# Shaping a nanobody against a YolD-like protein

The target is a YolD-like family protein from Hymenobacteraceae, or possibly one domain of it.

Target sequence: MQTYLNTIPIVEKEQIPALHFGKEDVLTDPEARKRRMWDLNRATSLGNVYQGKVEITFQTADGEQRRVDTTVWAVDEKYMTLKAGCSIPVTSIIGIEFF

Starting binder, a 123-residue nanobody: QVQLVETGGGLVQAGGSLRLSCAASGSDLGDYLMGWFRQAPGKEREFVATIFWSDGITYYADSVKGRFTISRDNGKNMVYLQMHSLKPEDTAIYYCAAIPIGPSGSSGNKEYWGQGTQVTVSS

The target's site combines helical residues W38, N41, R42, S45, L46 and V49 with loop residues Y50, F98 and F99. It is largely aromatic and greasy, with a positive charge at R42. All three of the nanobody's CDR loops touch it, as do framework residues F37 and F47. Numbering is sequential along each chain and follows no antibody scheme.

All structures and outcomes here are computed, and real binding may differ. Each step makes substitutions in the nanobody and compares the result with the reference, the best design so far.

1. Would F52→S/Y59→T make a stronger or a weaker candidate? Much weaker, the prediction says. In the starting CDR2, F52 lies against the target's R42 and F98, and Y59 against its L46 and Y50. The variant has no dependable placement, probably because small polar side chains cannot fill the space these rings occupy.

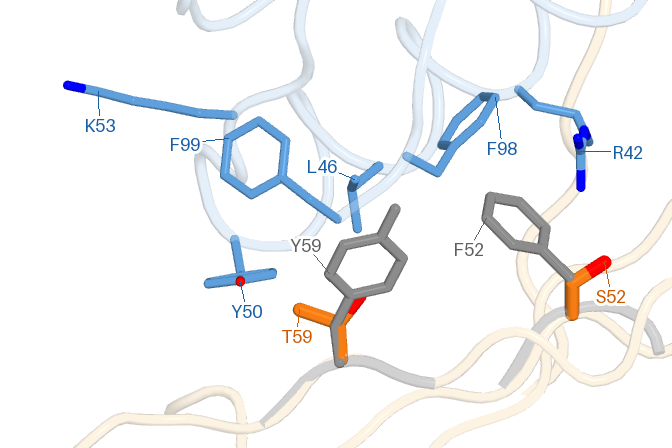
F52→S/Y59→T overlaid on the reference pose near target R42, L46, Y50 and F98, with old side chains gray, new ones orange and target residues blue. Each close-up shows one of several predicted models, with close polar atoms joined by dashes; a bond that most other predictions lack is treated as absent in the text.

2. Does T50→L/I101→Y enhance binding? Yes, it is predicted to, and this becomes the reference. In CDR2, T50 only grazes the target's L46 and V49, whereas leucine settles against L46. In CDR3, Y101 covers the same target residues as isoleucine, W38, N41 and R42, with a broader face. The binder also gains hydrogen bonds from D31 to W38 and between the G102 and N41 backbones, while S54 now meets W38. Fuller packing may explain the gain, though neither substitution can claim it alone.

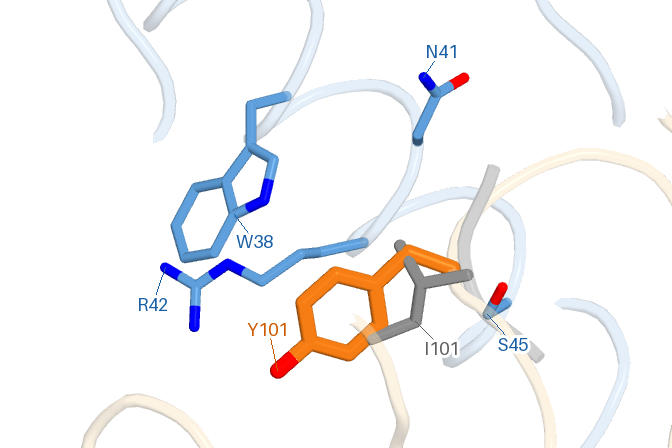
I101→Y beside target W38, N41, R42 and S45.

3. Does D55→W/Y59→V improve complementarity? No, modelled binding gets far worse, with no reliable pose. In the reference, CDR2's D55 forms a salt bridge with the target's R42. Y59 rests on target L46, Y50 and F99 and hydrogen-bonds to the F99 backbone. Tryptophan lacks the charge and valine the reach, so either could be responsible.

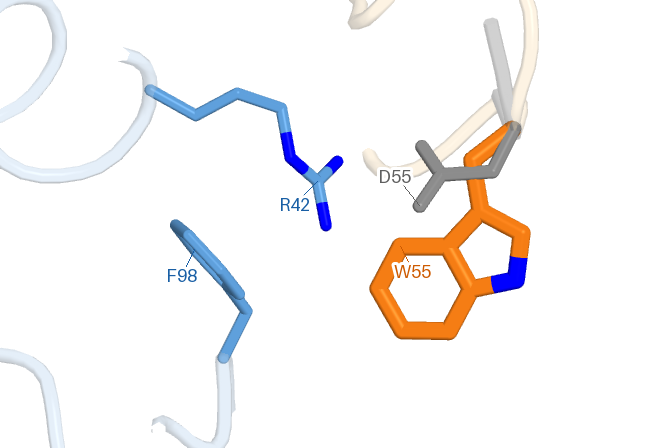
D55→W overlaid on the reference pose near target R42 and F98.

4. Would F52→W/I57→V lose grip on the target? Yes, its grip is expected to loosen sharply, and its position becomes uncertain. Neighbouring I57 only brushes the target's F98, so shortening it seems to sacrifice little. The likelier suspect is tryptophan, which may be too bulky for the spot F52 holds against target R42 and F98.

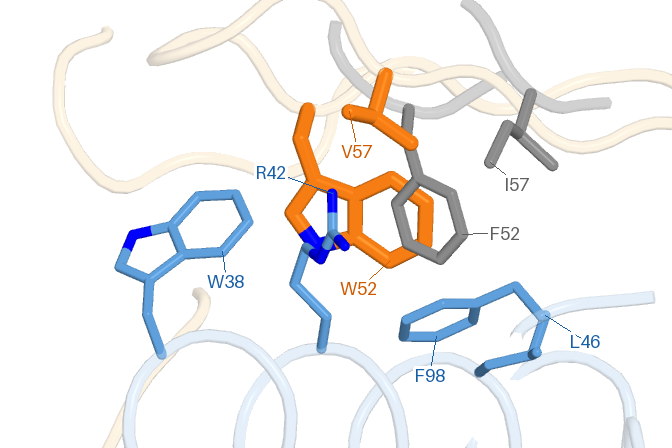
F52→W/I57→V with target W38, R42, L46 and F98.

5. Is F52→Y/S54→A a stronger or a weaker candidate? Far weaker in the prediction, which finds no convincing way to seat it. These small CDR2 changes add a hydroxyl to the ring beside target R42 and F98 and remove one from the serine touching W38. The old contacts do not explain so large a drop, although position 52 may have little room for a polar tip.

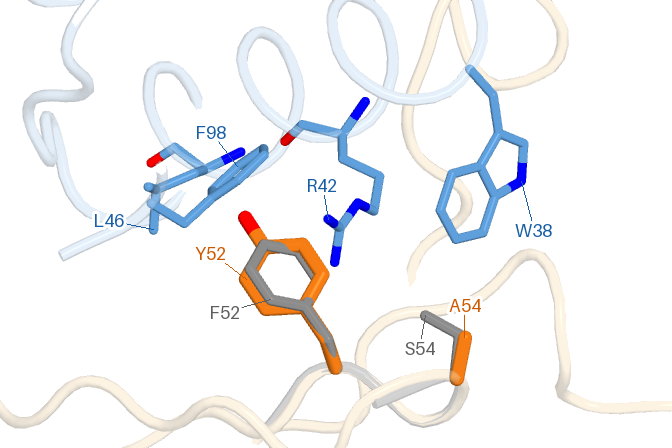
F52→Y/S54→A overlaid on the reference pose near target W38, R42, L46 and F98.

6. Does D31→G/L33→R enhance binding? No, predicted binding falls steeply and no trustworthy pose emerges. In CDR1, glycine cannot reproduce D31's hydrogen bond to the target's W38. Arginine brings a long, charged side chain to where L33 sits against target S45 and V49, a patch with no acid to balance it. Both changes plausibly hurt.

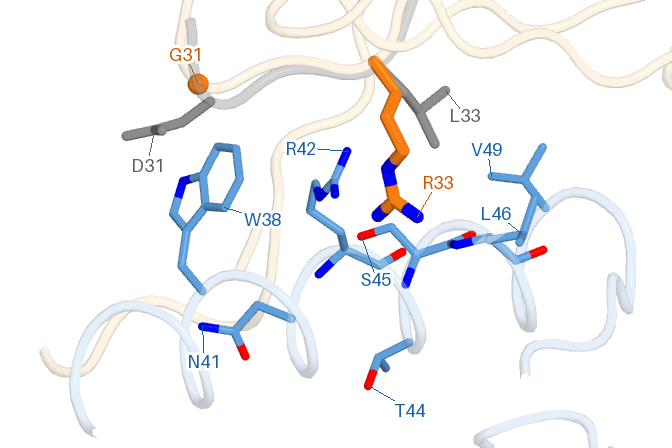
D31→G/L33→R overlaid on the reference pose near target W38, S45 and V49.

7. Does L50→I/Y59→N improve the fit? No, computed binding is much worse, and the docking is unresolved. The binder's L50 and Y59 both lean on the target's L46. Isoleucine keeps the greasy character but branches closer to the backbone, while asparagine is short and polar. Losing the ring at 59 looks like the greater cost.

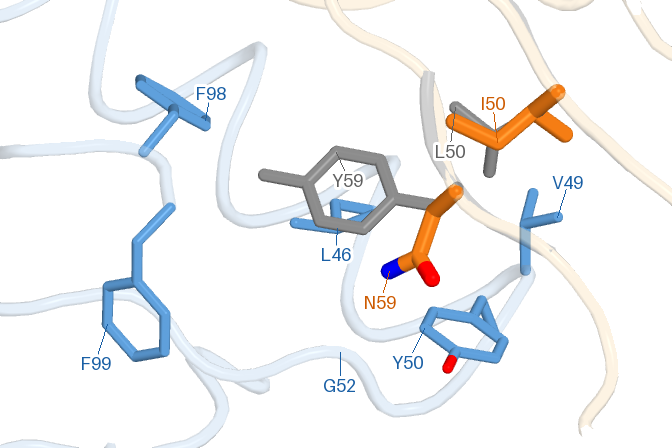
L50→I/Y59→N overlaid on the reference pose near target L46, Y50, F98 and F99.

8. Would G30→I/G102→K lose grip? No, its predicted grip tightens, making it the new reference. In CDR1, isoleucine skims the target's W38 just as glycine does. In CDR3, K102 lies along target N41, but the backbone hydrogen bonds from G102 to N41 and S45 disappear, as does the one from P100 to S45. The contacts do not readily explain the gain. Replacing flexible glycines might steady the loops.

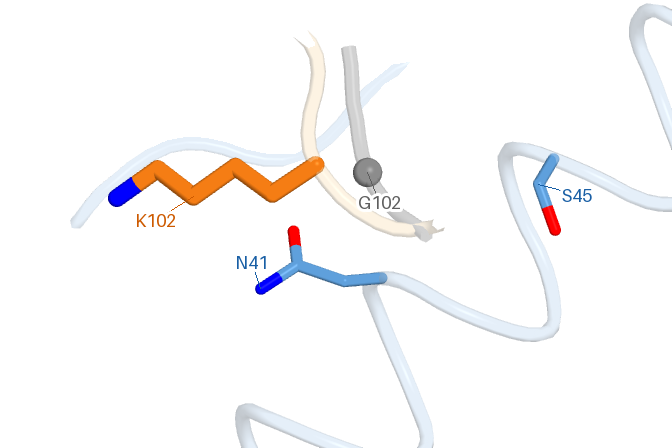
G102→K beside target N41 and S45.

9. Would L33→R/S54→T be a stronger or a weaker candidate? Much weaker, it seems, with no credible modelled pose. Threonine adds only a methyl group where S54 meets the target's W38. Arginine again replaces the leucine against target S45 and V49, and two poor results with different partners suggest that this patch does not suit it.

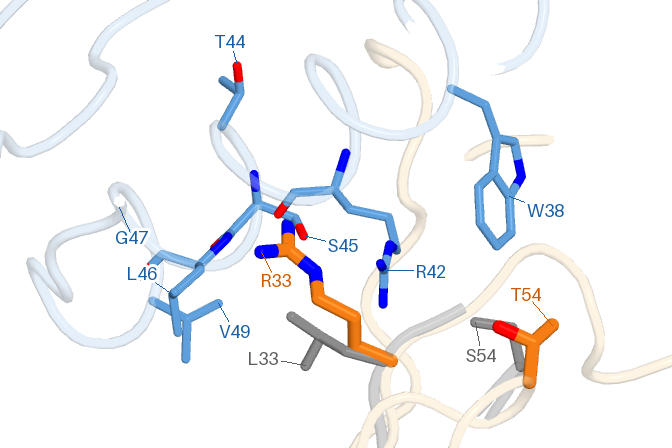
L33→R/S54→T overlaid on the reference pose near target W38, S45 and V49.

10. Does L33→F/Y59→W enhance binding? No, it is predicted to reduce binding greatly, although the variant still docks. F33 keeps leucine's contacts with target S45 and V49. W59 retains target L46, Y50 and the hydrogen bond to the F99 backbone, while its packing moves from F99 to F98. The binder's F47 loses touch with V49. These modest shifts hardly account for the drop, but the larger side chains may crowd the interface.

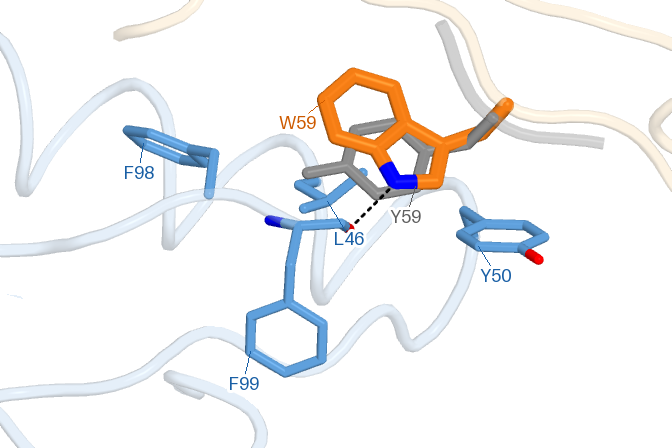
Y59→W among target L46, Y50, F98 and F99.

11. Does Y101→D/K102→N improve complementarity? No, modelled binding worsens and the pose shifts. Y101's packing on target W38, N41 and R42 gives way to a backbone hydrogen bond with S45, and N102 only skims N41 and S45. The binder's L50, F52 and P103 pick up target Y50, S45 and T44, respectively. Meanwhile D31 loses W38, L33 loses S45 and F52 loses F98. The new contacts apparently cannot make up for these losses and the missing ring.

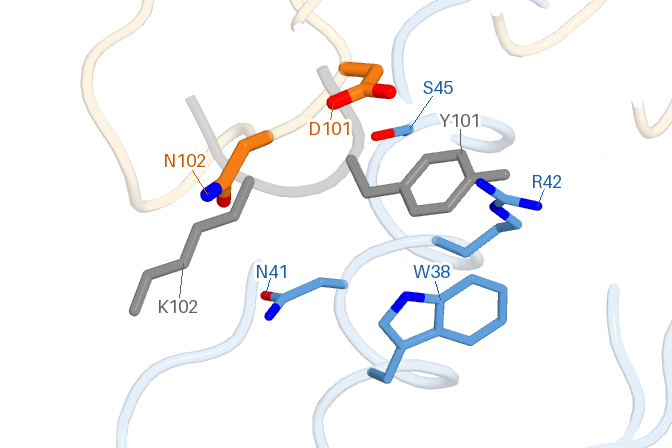
Y101→D/K102→N with target W38, N41, R42 and S45.

12. Would L33→V/Y59→E lose grip? Yes, the predicted grip is far looser, with no settled pose. Valine shortens the side chain reaching toward target S45 and V49. Glutamate puts a negative charge where Y59 nestles among target L46, Y50 and F99, and burying it there would probably be costly.

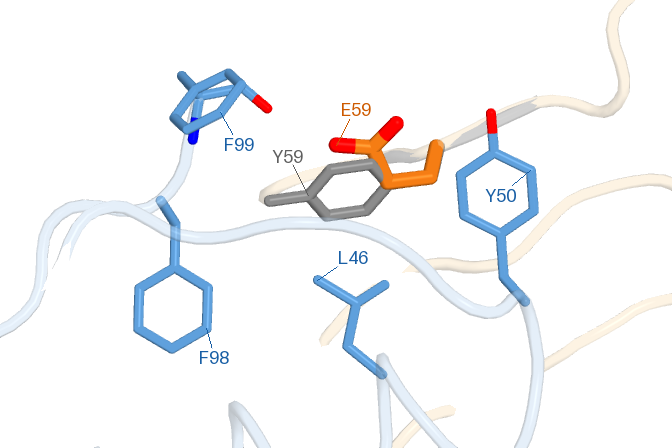
Y59→E overlaid on the reference pose near target L46, Y50, F98 and F99.

13. Is Y59→R/Y101→K a stronger or a weaker candidate? Far weaker by the prediction, which cannot place it reliably. Both rings become flexible, positively charged chains. Arginine may be a poor match for the greasy surface around target L46, and lysine could be repelled by target R42, which Y101 touches.

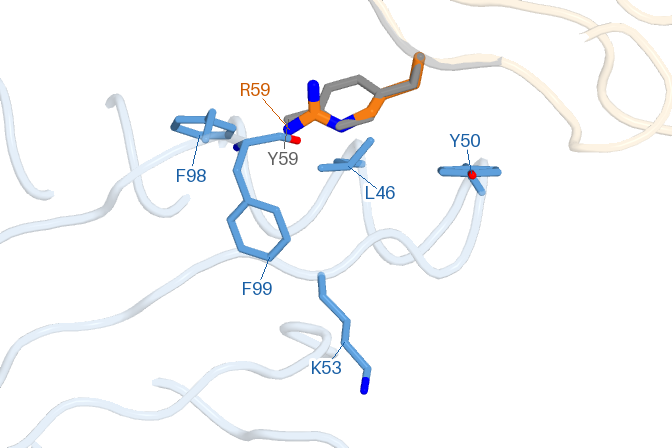
Y59→R overlaid on the reference pose near target L46, Y50, F98 and F99.

14. Does Y59→F/Y101→R enhance binding? No, expected binding drops sharply, and the pose is again in doubt. Phenylalanine keeps the ring at 59 but lacks the hydroxyl for bonding to the target's F99 backbone. Arginine removes the ring that covers target W38, N41 and R42 and brings like charges together. This pair alone cannot tell us which matters more.

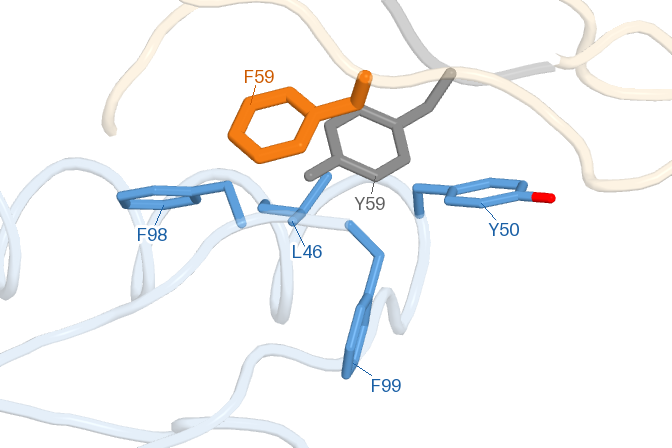
Y59→F with target L46, Y50, F98 and F99.

15. Does Y59→F/Y101→F improve complementarity? Yes, predicted binding improves, and this becomes the reference. F101 keeps target W38, N41 and R42. F59 sits against target L46 and F98, giving up Y50, F99 and the hydrogen bond. The binder's L33 moves from V49 to L46, its L50 moves from L46 to Y50, and its F47 loses V49. Both tyrosine hydroxyls appear dispensable. Only position 101 differs from step 14, so phenylalanine is strongly favored over arginine there.

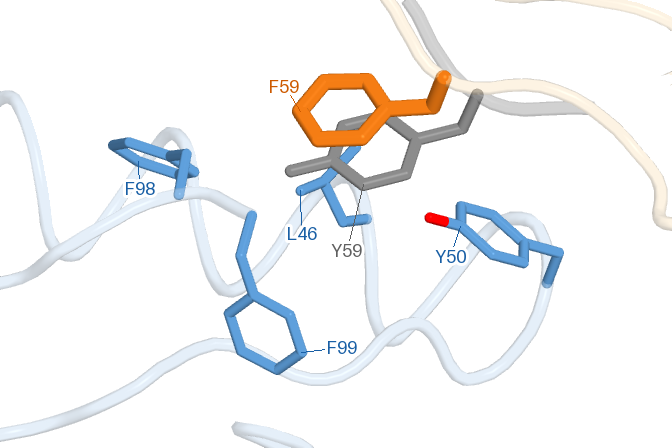
Y59→F among target L46, Y50, F98 and F99.

16. Would S54→V/D55→G lose grip? Yes, its computed grip weakens greatly, although it still docks. V54 keeps serine's contact with target W38 and adds a backbone hydrogen bond to R42. Glycine, however, gives up D55's salt bridge with R42 and makes no lasting contact of its own. The lost charge pair is the likeliest cause, though valine may contribute.

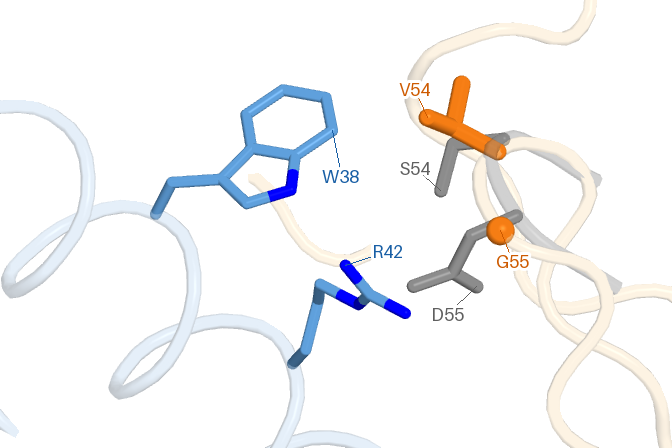
S54→V/D55→G beside target W38 and R42.

The best design overall comes from step 15 and carries G30→I/T50→L/Y59→F/I101→F/G102→K. It is predicted to bind far better than the starting nanobody, and its interface is modelled with confidence.

Final sequence: QVQLVETGGGLVQAGGSLRLSCAASGSDLIDYLMGWFRQAPGKEREFVALIFWSDGITFYADSVKGRFTISRDNGKNMVYLQMHSLKPEDTAIYYCAAIPFKPSGSSGNKEYWGQGTQVTVSS

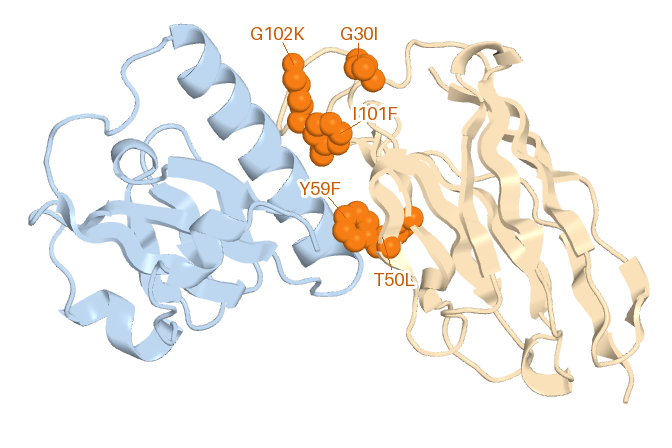
The whole final complex, with the target pale blue, the binder pale orange and side chains that differ from the start as orange spheres.

So what does this target want? The predictions favor a binder with plain aromatic rings at three positions: F101 over the target's W38, N41 and R42, F52 against its R42, L46 and F98, and F59 against its L46 and F98. Tyrosine also serves at 59 and 101. Leucines at binder positions 33 and 50 fill in along the target's S45, L46, V49 and Y50, supported by the binder's F37, F47, I57 and I99.

The favored polar residues are D55, paired with the target's R42, and D31 and S54 at its W38. The binder's I30 and K102 help as a pair, for reasons that remain unclear.

The predictions argue against charged side chains at binder positions 33, 59 and 101, small ones at 52 or 59, and losing the acid at 55. Extra bulk is no sure remedy, since variants with tryptophan at 52, 55 or 59 all fare badly, as do those with tyrosine at 52 or phenylalanine at 33. Because the substitutions come in pairs, most of these preferences are inferences, best supported where different pairings agree.